Engineer: What is the target, and where does the binder sit?

Analyst: It is a bacterial DUF1579 domain-containing protein, possibly just one domain of it. The site is mostly a surface of strands, with hydrophobic and aromatic patches among several arginines. Every structure and effect here comes from prediction, with no binding measurements behind it.

Engineer: The target sequence is: MTAPALSERLFAAGPHPDLGEHAATYGRLIGSWRGEYRDPHPAGDEVGPLEVHFGWALEGRAVQDVWLVPDAAAATRRRIMYGTTLRVFDATAKLWRVDWFNARRGAHVHLVGRRIGDDIVQTGYWDDRPQRWCFREVGADAFTWEAHGLDDDGVGWRLQTRFRLIRVR

The starting design, a 64-residue minibinder, is: MNMDELIKRYGELFAGVYKSPDYLQIEIKKSALEEMLAVLGDFHVAITEALDPDNIILMLKEKR

Folding the sequences together gives this model.
Amino acid sequence: MTAPALSERLFAAGPHPDLGEHAATYGRLIGSWRGEYRDPHPAGDEVGPLEVHFGWALEGRAVQDVWLVPDAAAATRRRIMYGTTLRVFDATAKLWRVDWFNARRGAHVHLVGRRIGDDIVQTGYWDDRPQRWCFREVGADAFTWEAHGLDDDGVGWRLQTRFRLIRVR
Amino acid sequence: MNMDELIKRYGELFAGVYKSPDYLQIEIKKSALEEMLAVLGDFHVAITEALDPDNIILMLKEKR
């Protein structure tokens, strides 16, 4: 017998029963997805490919993902992304604690995640700047992901990037 | 006023609360928004939607 490896301690086949109804917040995302980012710009949007993979982790009490812009596409673009998010349910607050790390930039963002109807809304701060990152129109085969930052007037939310993802079967 | 004092003095208005070392998020009824804003002078405030359509989320960070 061999000792368990990291992947064996990390990987879980499904949600933990203690999540109950809250398993559904991120549970529809489980699996692999490919698509495009689109970053608005006055001179023309910057568009490129990405992929994301979601799985149950830590006894099914967490959801972990990996987001990647492939290196070949990044060679001529400014979007540098290879990162992971760990999402853990907080039963006291009835919300998800969400921590994103972009390993290629050494960046970290902490958010809280809430189900809002058919969407998942994640809010927090990148340094001192409010951020709102949403999964929208989540279906069996597609979803949209959007990042907004707060406008200079302190009231409006401005779109910073949009991803369109299609499930890989 | 800091995050701990806010929670202690006004926590009965909160339908939900999340605290980290750096910021606070509170859920309140929309009808309580004006009253709450009146006491948040020491905080940067951003507003976002809540699941309950009668409620709203305030994202709060203490001013430096």

How do they meet?

Analyst: The binder's Tyr18, Tyr23 and Gln25 cover the area around the target's His110 and Val112. Its third and fourth strands reach the target's Tyr125, Pro130 and Trp157, and a loop lies over the target's Ile116.

Engineer: What does A46V do, in the binder's third strand?

Analyst: It is predicted to impair binding. Valine keeps alanine's contacts with the target's Pro130 and Leu150 and adds Trp157. However, the backbone hydrogen bonds from binder Ile47 to Trp157 and binder Met59 to Tyr125 disappear, suggesting that the extra bulk pushes the chains apart. Alanine stays.

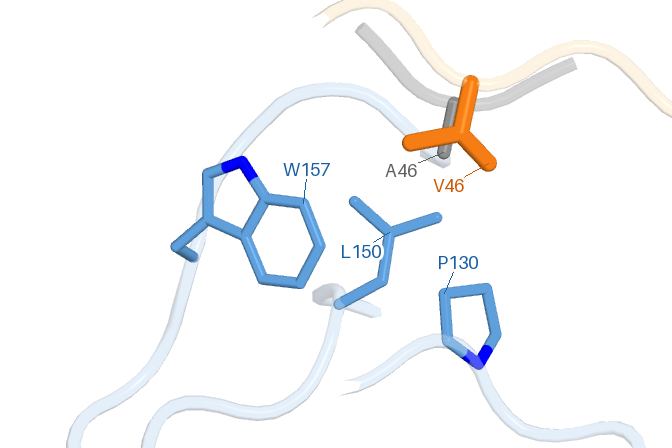
A46V near the target's Pro130, Leu150 and Trp157, with the old side chain gray, the new one orange and target residues blue. Each close-up shows one of several predicted models, with close polar atoms joined by dashes; some don't hold up in repeat predictions, and the text doesn't count them.

Engineer: And M59I+K61S, in the fourth strand?

Analyst: Predicted binding is sharply reduced, and the candidate has no reliable placement. Met59 spans the target's Thr123, Gly124, Tyr125, Pro130 and Trp157, while Lys61 lies against Tyr125 and forms a salt bridge with Asp128. Shorter side chains may lack the reach, though either substitution could be responsible. Neither is kept.

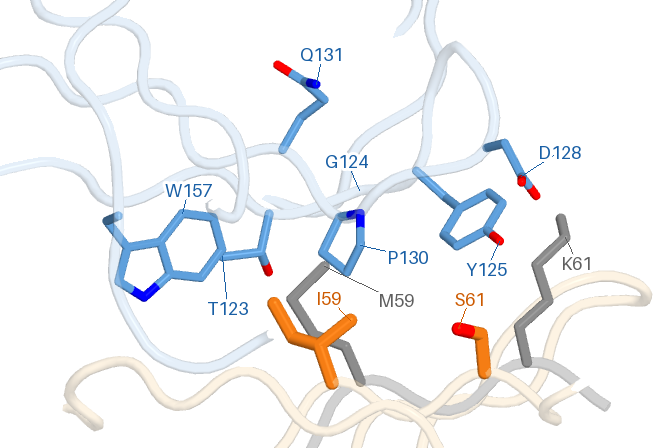
M59I+K61S with the target's Thr123, Tyr125, Asp128, Pro130 and Trp157.

Engineer: How does Y18R+K61E fare?

Analyst: It is expected to be a far weaker binder, with no dependable binding mode, and is dropped. Tyr18, in the first strand, rests against the target's Leu95 and Val112 and hydrogen-bonds to Arg97 and His110. Arginine near Arg97 and glutamate near Asp128 could both be repelled, but their effects cannot be separated.

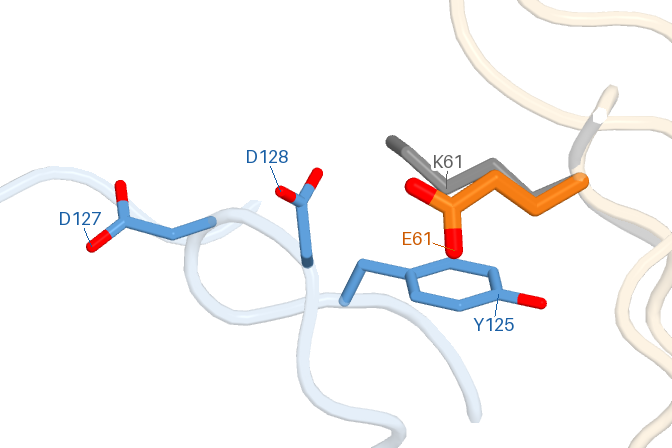
K61E, overlaid on the earlier design's pose, near the target's Tyr125, Asp127 and Asp128.

Engineer: What about L60E, also in the fourth strand?

Analyst: The predicted effect is strongly negative, and the binder's position becomes uncertain. Leu60 only grazes the target's Tyr125, so contacts do not explain this. It may support the binder's own core, where a charge would be disruptive. Leucine remains.

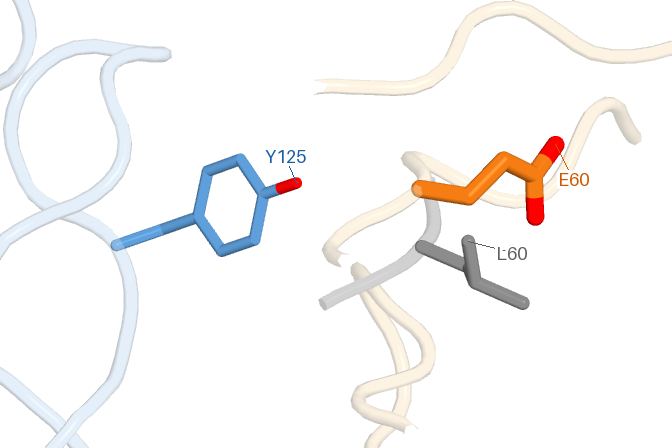
L60E beside the target's Tyr125.

Engineer: What happens with Y23F, in a binder loop?

Analyst: It is predicted to improve binding. Removing the hydroxyl costs a hydrogen bond to the backbone of the target's His110, but the ring still meets His110 and Tyr125 and now reaches Val112 and Gly124. A nonpolar ring seems to settle more fully into this patch. This becomes the running best.

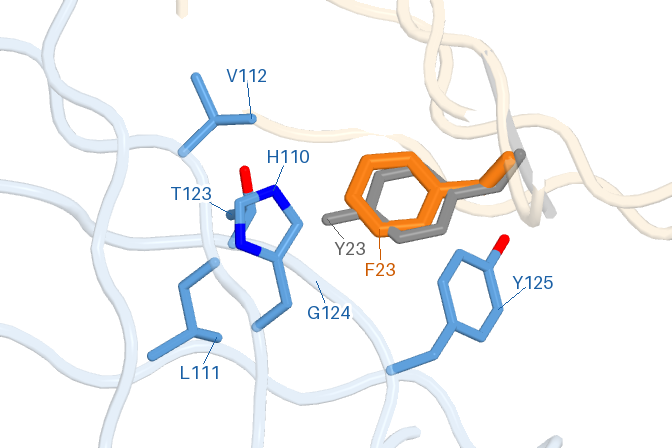
Y23F among the target's His110, Val112, Gly124 and Tyr125.

Engineer: On that background, what does I57T do in the fourth strand?

Analyst: Predicted binding is essentially unchanged. Isoleucine leans on the target's Arg114, whereas threonine hydrogen-bonds to it. Binder Thr48 and Glu49 gain hydrogen bonds, but Gln25 loses its bond to Arg114, and both Phe23 and Gln25 leave the target's Val112. These changes appear to cancel, and Ile57 stays.

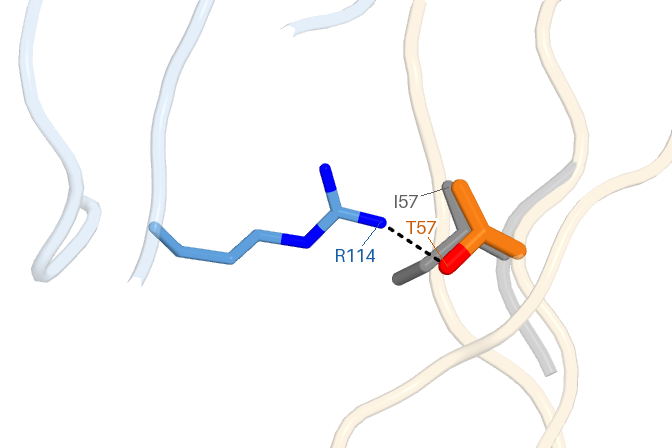
I57T next to the target's Arg114.

Engineer: And A46Q?

Analyst: This candidate is expected to be a much weaker binder and is set aside. Glutamine retains contact with the target's Pro130 and Leu150 and bonds to the backbone of Gly154. Yet binder Tyr18 loses its bond to Arg97, and Met59 again loses its backbone bond to Tyr125. As with valine, a larger residue seems to unseat other contacts.

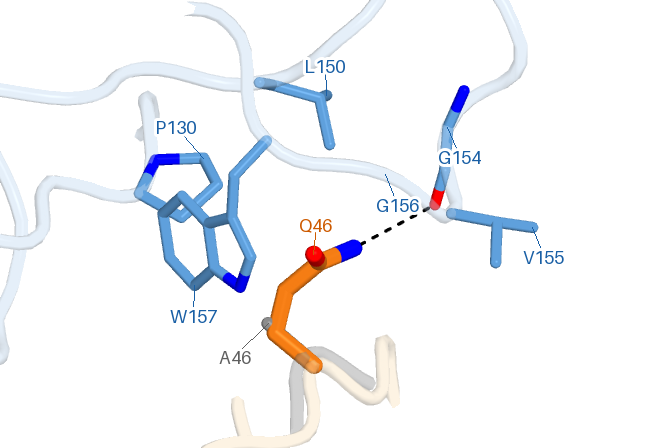
A46Q near the target's Pro130, Leu150, Gly154 and Trp157.

Engineer: What comes of F23V+Q25I?

Analyst: The pair is predicted to impair binding severely, leaving no convincing complex. Valine lacks the ring that covers the target's His110 and Tyr125. Isoleucine cannot make the hydrogen bonds that Gln25, in the second strand, makes to the target's Arg114 and Thr123. Either loss might be decisive, and neither substitution is retained.

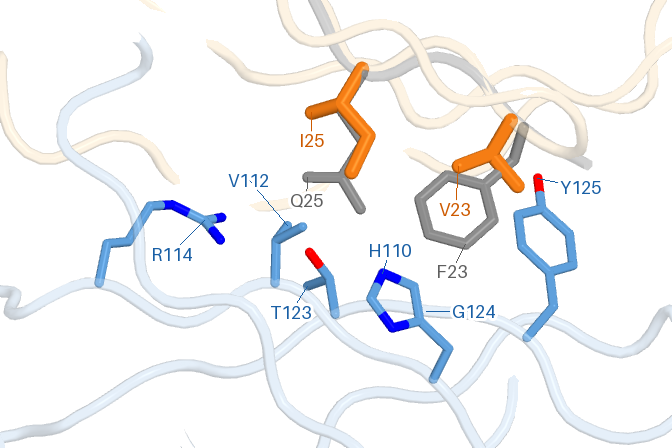
F23V+Q25I with the target's His110, Val112, Arg114, Thr123 and Tyr125.

Engineer: How about Y18K+Q25M?

Analyst: Predicted binding is greatly reduced, again without a trustworthy placement. Lysine would put positive charge near the target's Arg97, while methionine gives up glutamine's hydrogen-bonding amide. Both are plausible causes, and the running best stands.

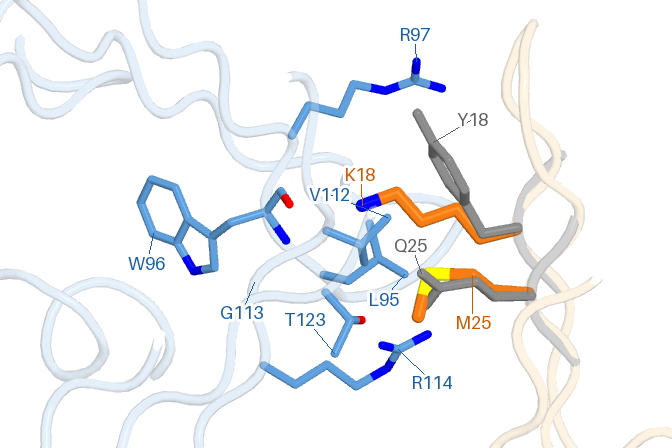
Y18K+Q25M, overlaid on the earlier design's pose, near the target's Leu95, Arg97, Arg114 and Thr123.

Engineer: And Y18V alone?

Analyst: The predicted effect is about neutral. Valine keeps the hydrophobic contacts with the target's Leu95 and Val112. Tyrosine's hydrogen bonds vanish, but binder Ser20 now bonds to Arg97 and His110, and the Lys19 backbone to Arg97. Neighbors apparently compensate, so the ring looks dispensable, although Tyr18 is kept.

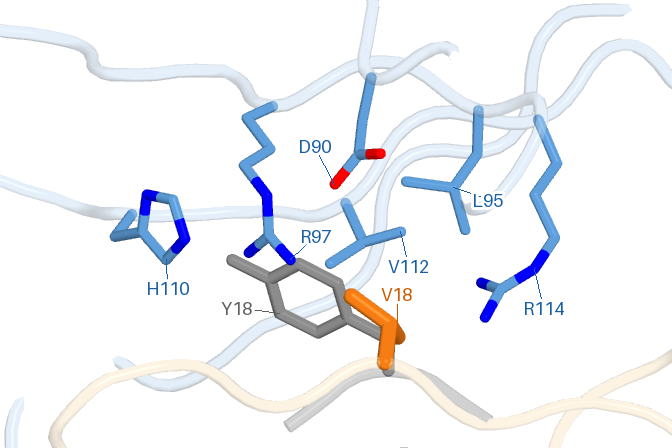
Y18V among the target's Leu95, Arg97, His110 and Val112.

Engineer: What does G16N+L51E do, in the first strand and a loop?

Analyst: It is expected to be a stronger binder, and both substitutions join the running best. Gly16 has no stable target contact, whereas asparagine hydrogen-bonds to the backbone of the target's Ala93. Glu51, like leucine, only brushes the target's Arg115 and Ile116. The new bond may help, as may negative charge near an arginine, but neither is isolated.

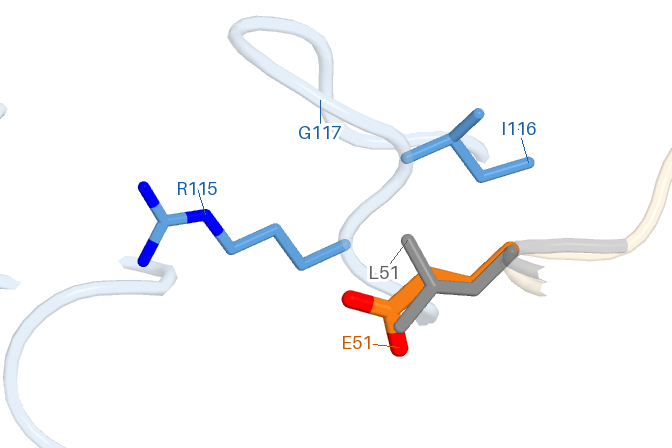
L51E near the target's Arg115, Ile116 and Gly117.

Engineer: What about I47M, in the third strand?

Analyst: Predicted binding stays about the same. Both residues bond to the target's Trp157 through their backbone, which probably explains why the side chain matters little. Isoleucine is retained.

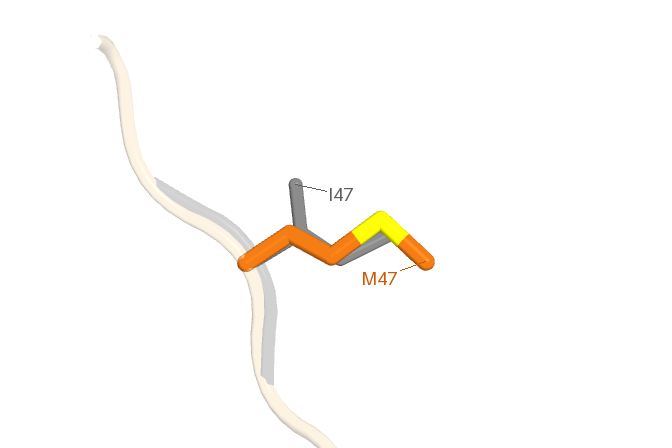
I47M, with no target residue close enough to be drawn.

Engineer: And E51D?

Analyst: The predicted effect is positive, making this the running best. Where glutamate skims the surface, aspartate forms a salt bridge with the target's Arg115, nestles against Ile116 and hydrogen-bonds to the backbone of Gly117. The charge is identical, so the shorter side chain probably positions it better.

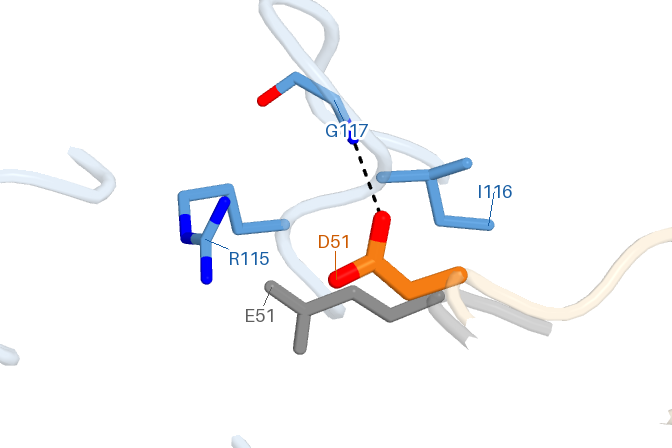
E51D beside the target's Arg115, Ile116 and Gly117.

Engineer: How does K61F turn out?

Analyst: It is predicted to impair binding. The ring contacts the target's Thr123, Gly124, Tyr125 and Pro130, but the salt bridge to Asp128 is gone and the binder shifts. Its Asn16 and Tyr18 gain contacts around the target's Ala93, while Phe23 leaves Tyr125 and Gln25 leaves Val112 and Arg114. Lysine may help hold the alignment, and it stays.

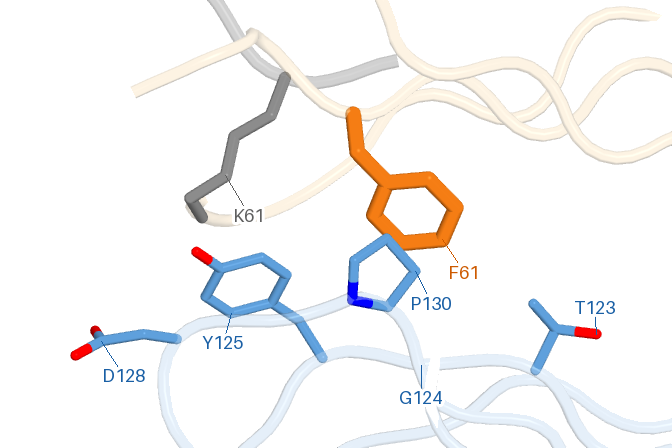
K61F with the target's Thr123, Tyr125, Asp128 and Pro130.

Engineer: What does the loop substitution E49Y do?

Analyst: Predicted binding hardly changes. In the running best, Glu49 touches the target's Ile116 and forms a salt bridge with Arg136. Tyrosine replaces that bridge with a hydrogen bond and also reaches Val121 and Arg132. Binder Thr48 swaps its Thr123 contact for a bond to Arg132. The trade looks even, and glutamate remains.

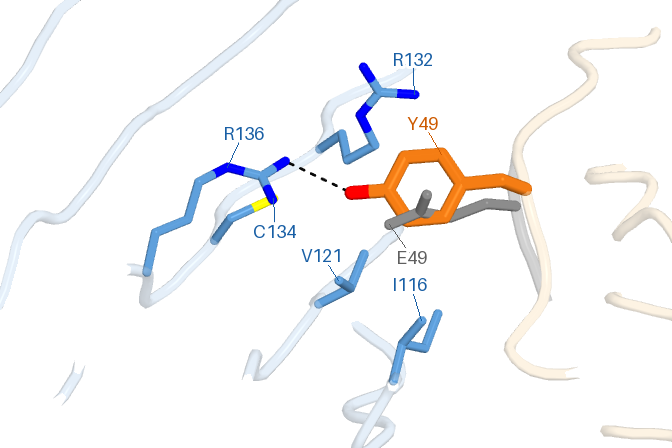
E49Y near the target's Ile116, Val121, Arg132 and Arg136.

Engineer: And I28V, in the second strand?

Analyst: It has no appreciable predicted effect and is not adopted. Neither residue engages the target consistently, and the binder seems to tolerate losing a methyl group.

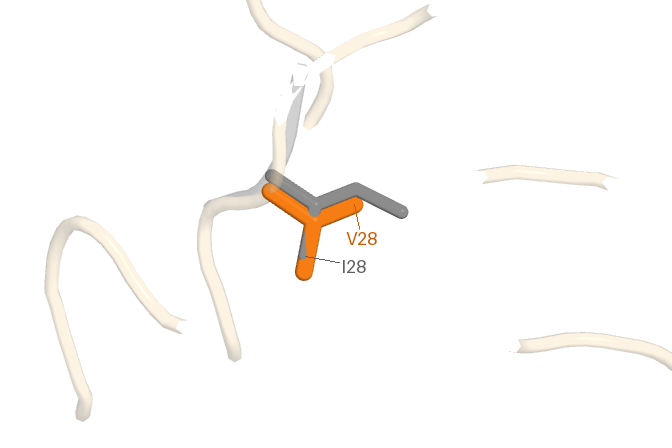
I28V, with no target residue near enough to show.

Engineer: What happens with E49V?

Analyst: Predicted binding is practically unchanged. Valine keeps the contact with the target's Ile116 but loses the bridge to Arg136, and binder Thr48 again trades Thr123 for Arg132. The bridge therefore seems optional, though Glu49 stays.

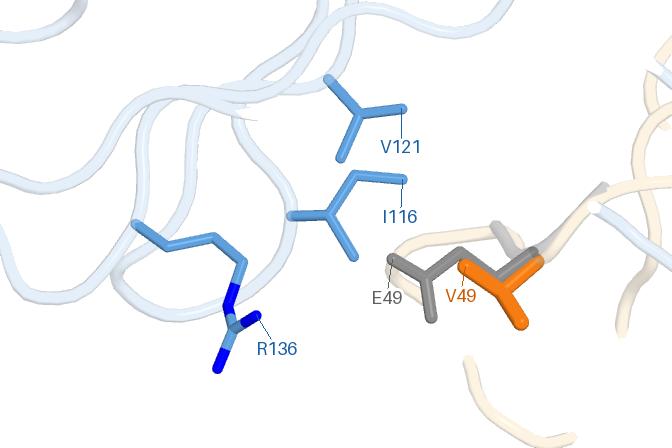
E49V near the target's Ile116, Val121 and Arg136.

Engineer: How does N16T+A50V fare?

Analyst: It is expected to be a weaker binder and is not kept. Threonine loses asparagine's bond to the target's Ala93. In the loop, Ala50 only grazes the target's Ile116, and valine adds just a faint touch of Arg114. The lost bond is a plausible cause, but valine could contribute.

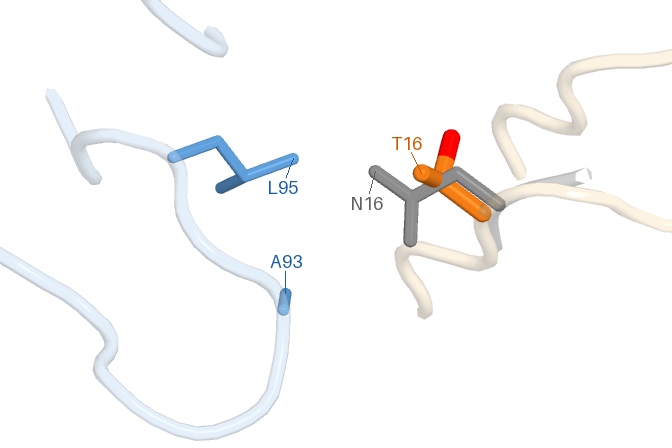
N16T near the target's Ala93 and Leu95.

Engineer: Which design is best overall?

Analyst: The one carrying G16N+Y23F+L51D. It is predicted to bind far more strongly than the start, with a confidently modelled interface.

Its sequence is: MNMDELIKRYGELFANVYKSPDFLQIEIKKSALEEMLAVLGDFHVAITEADDPDNIILMLKEKR

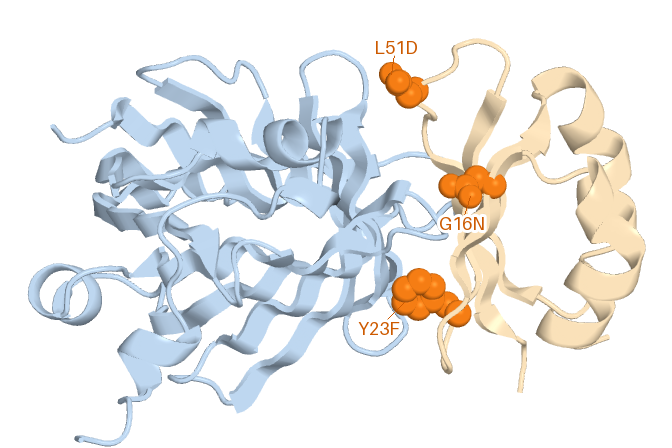
The final complex, with the target pale blue, the binder pale orange and side chains that differ from the start as orange spheres.

Engineer: So what does this target want from a binder?

Analyst: The predictions favor phenylalanine at binder position 23, over the target's His110 and Tyr125, and a small residue at 46, which appears to preserve the nearby backbone bonds. They favor aspartate at 51 for the target's Arg115, and lysine at 61 for Asp128. Position 18 can cover the target's Leu95 and Val112 with tyrosine or valine.

The favored design also has Asn16 and Gln25 for hydrogen bonding and Met59 for broad nonpolar contact, although these are varied only in pairs. Positions 28, 47, 49 and 57 tolerate the alternatives tried.

The predictions argue against bulk at 46, an acid at 60, phenylalanine at 61 and, less certainly, positive charge at 18. They suggest that a new contact helps only if it outweighs whatever it disturbs elsewhere.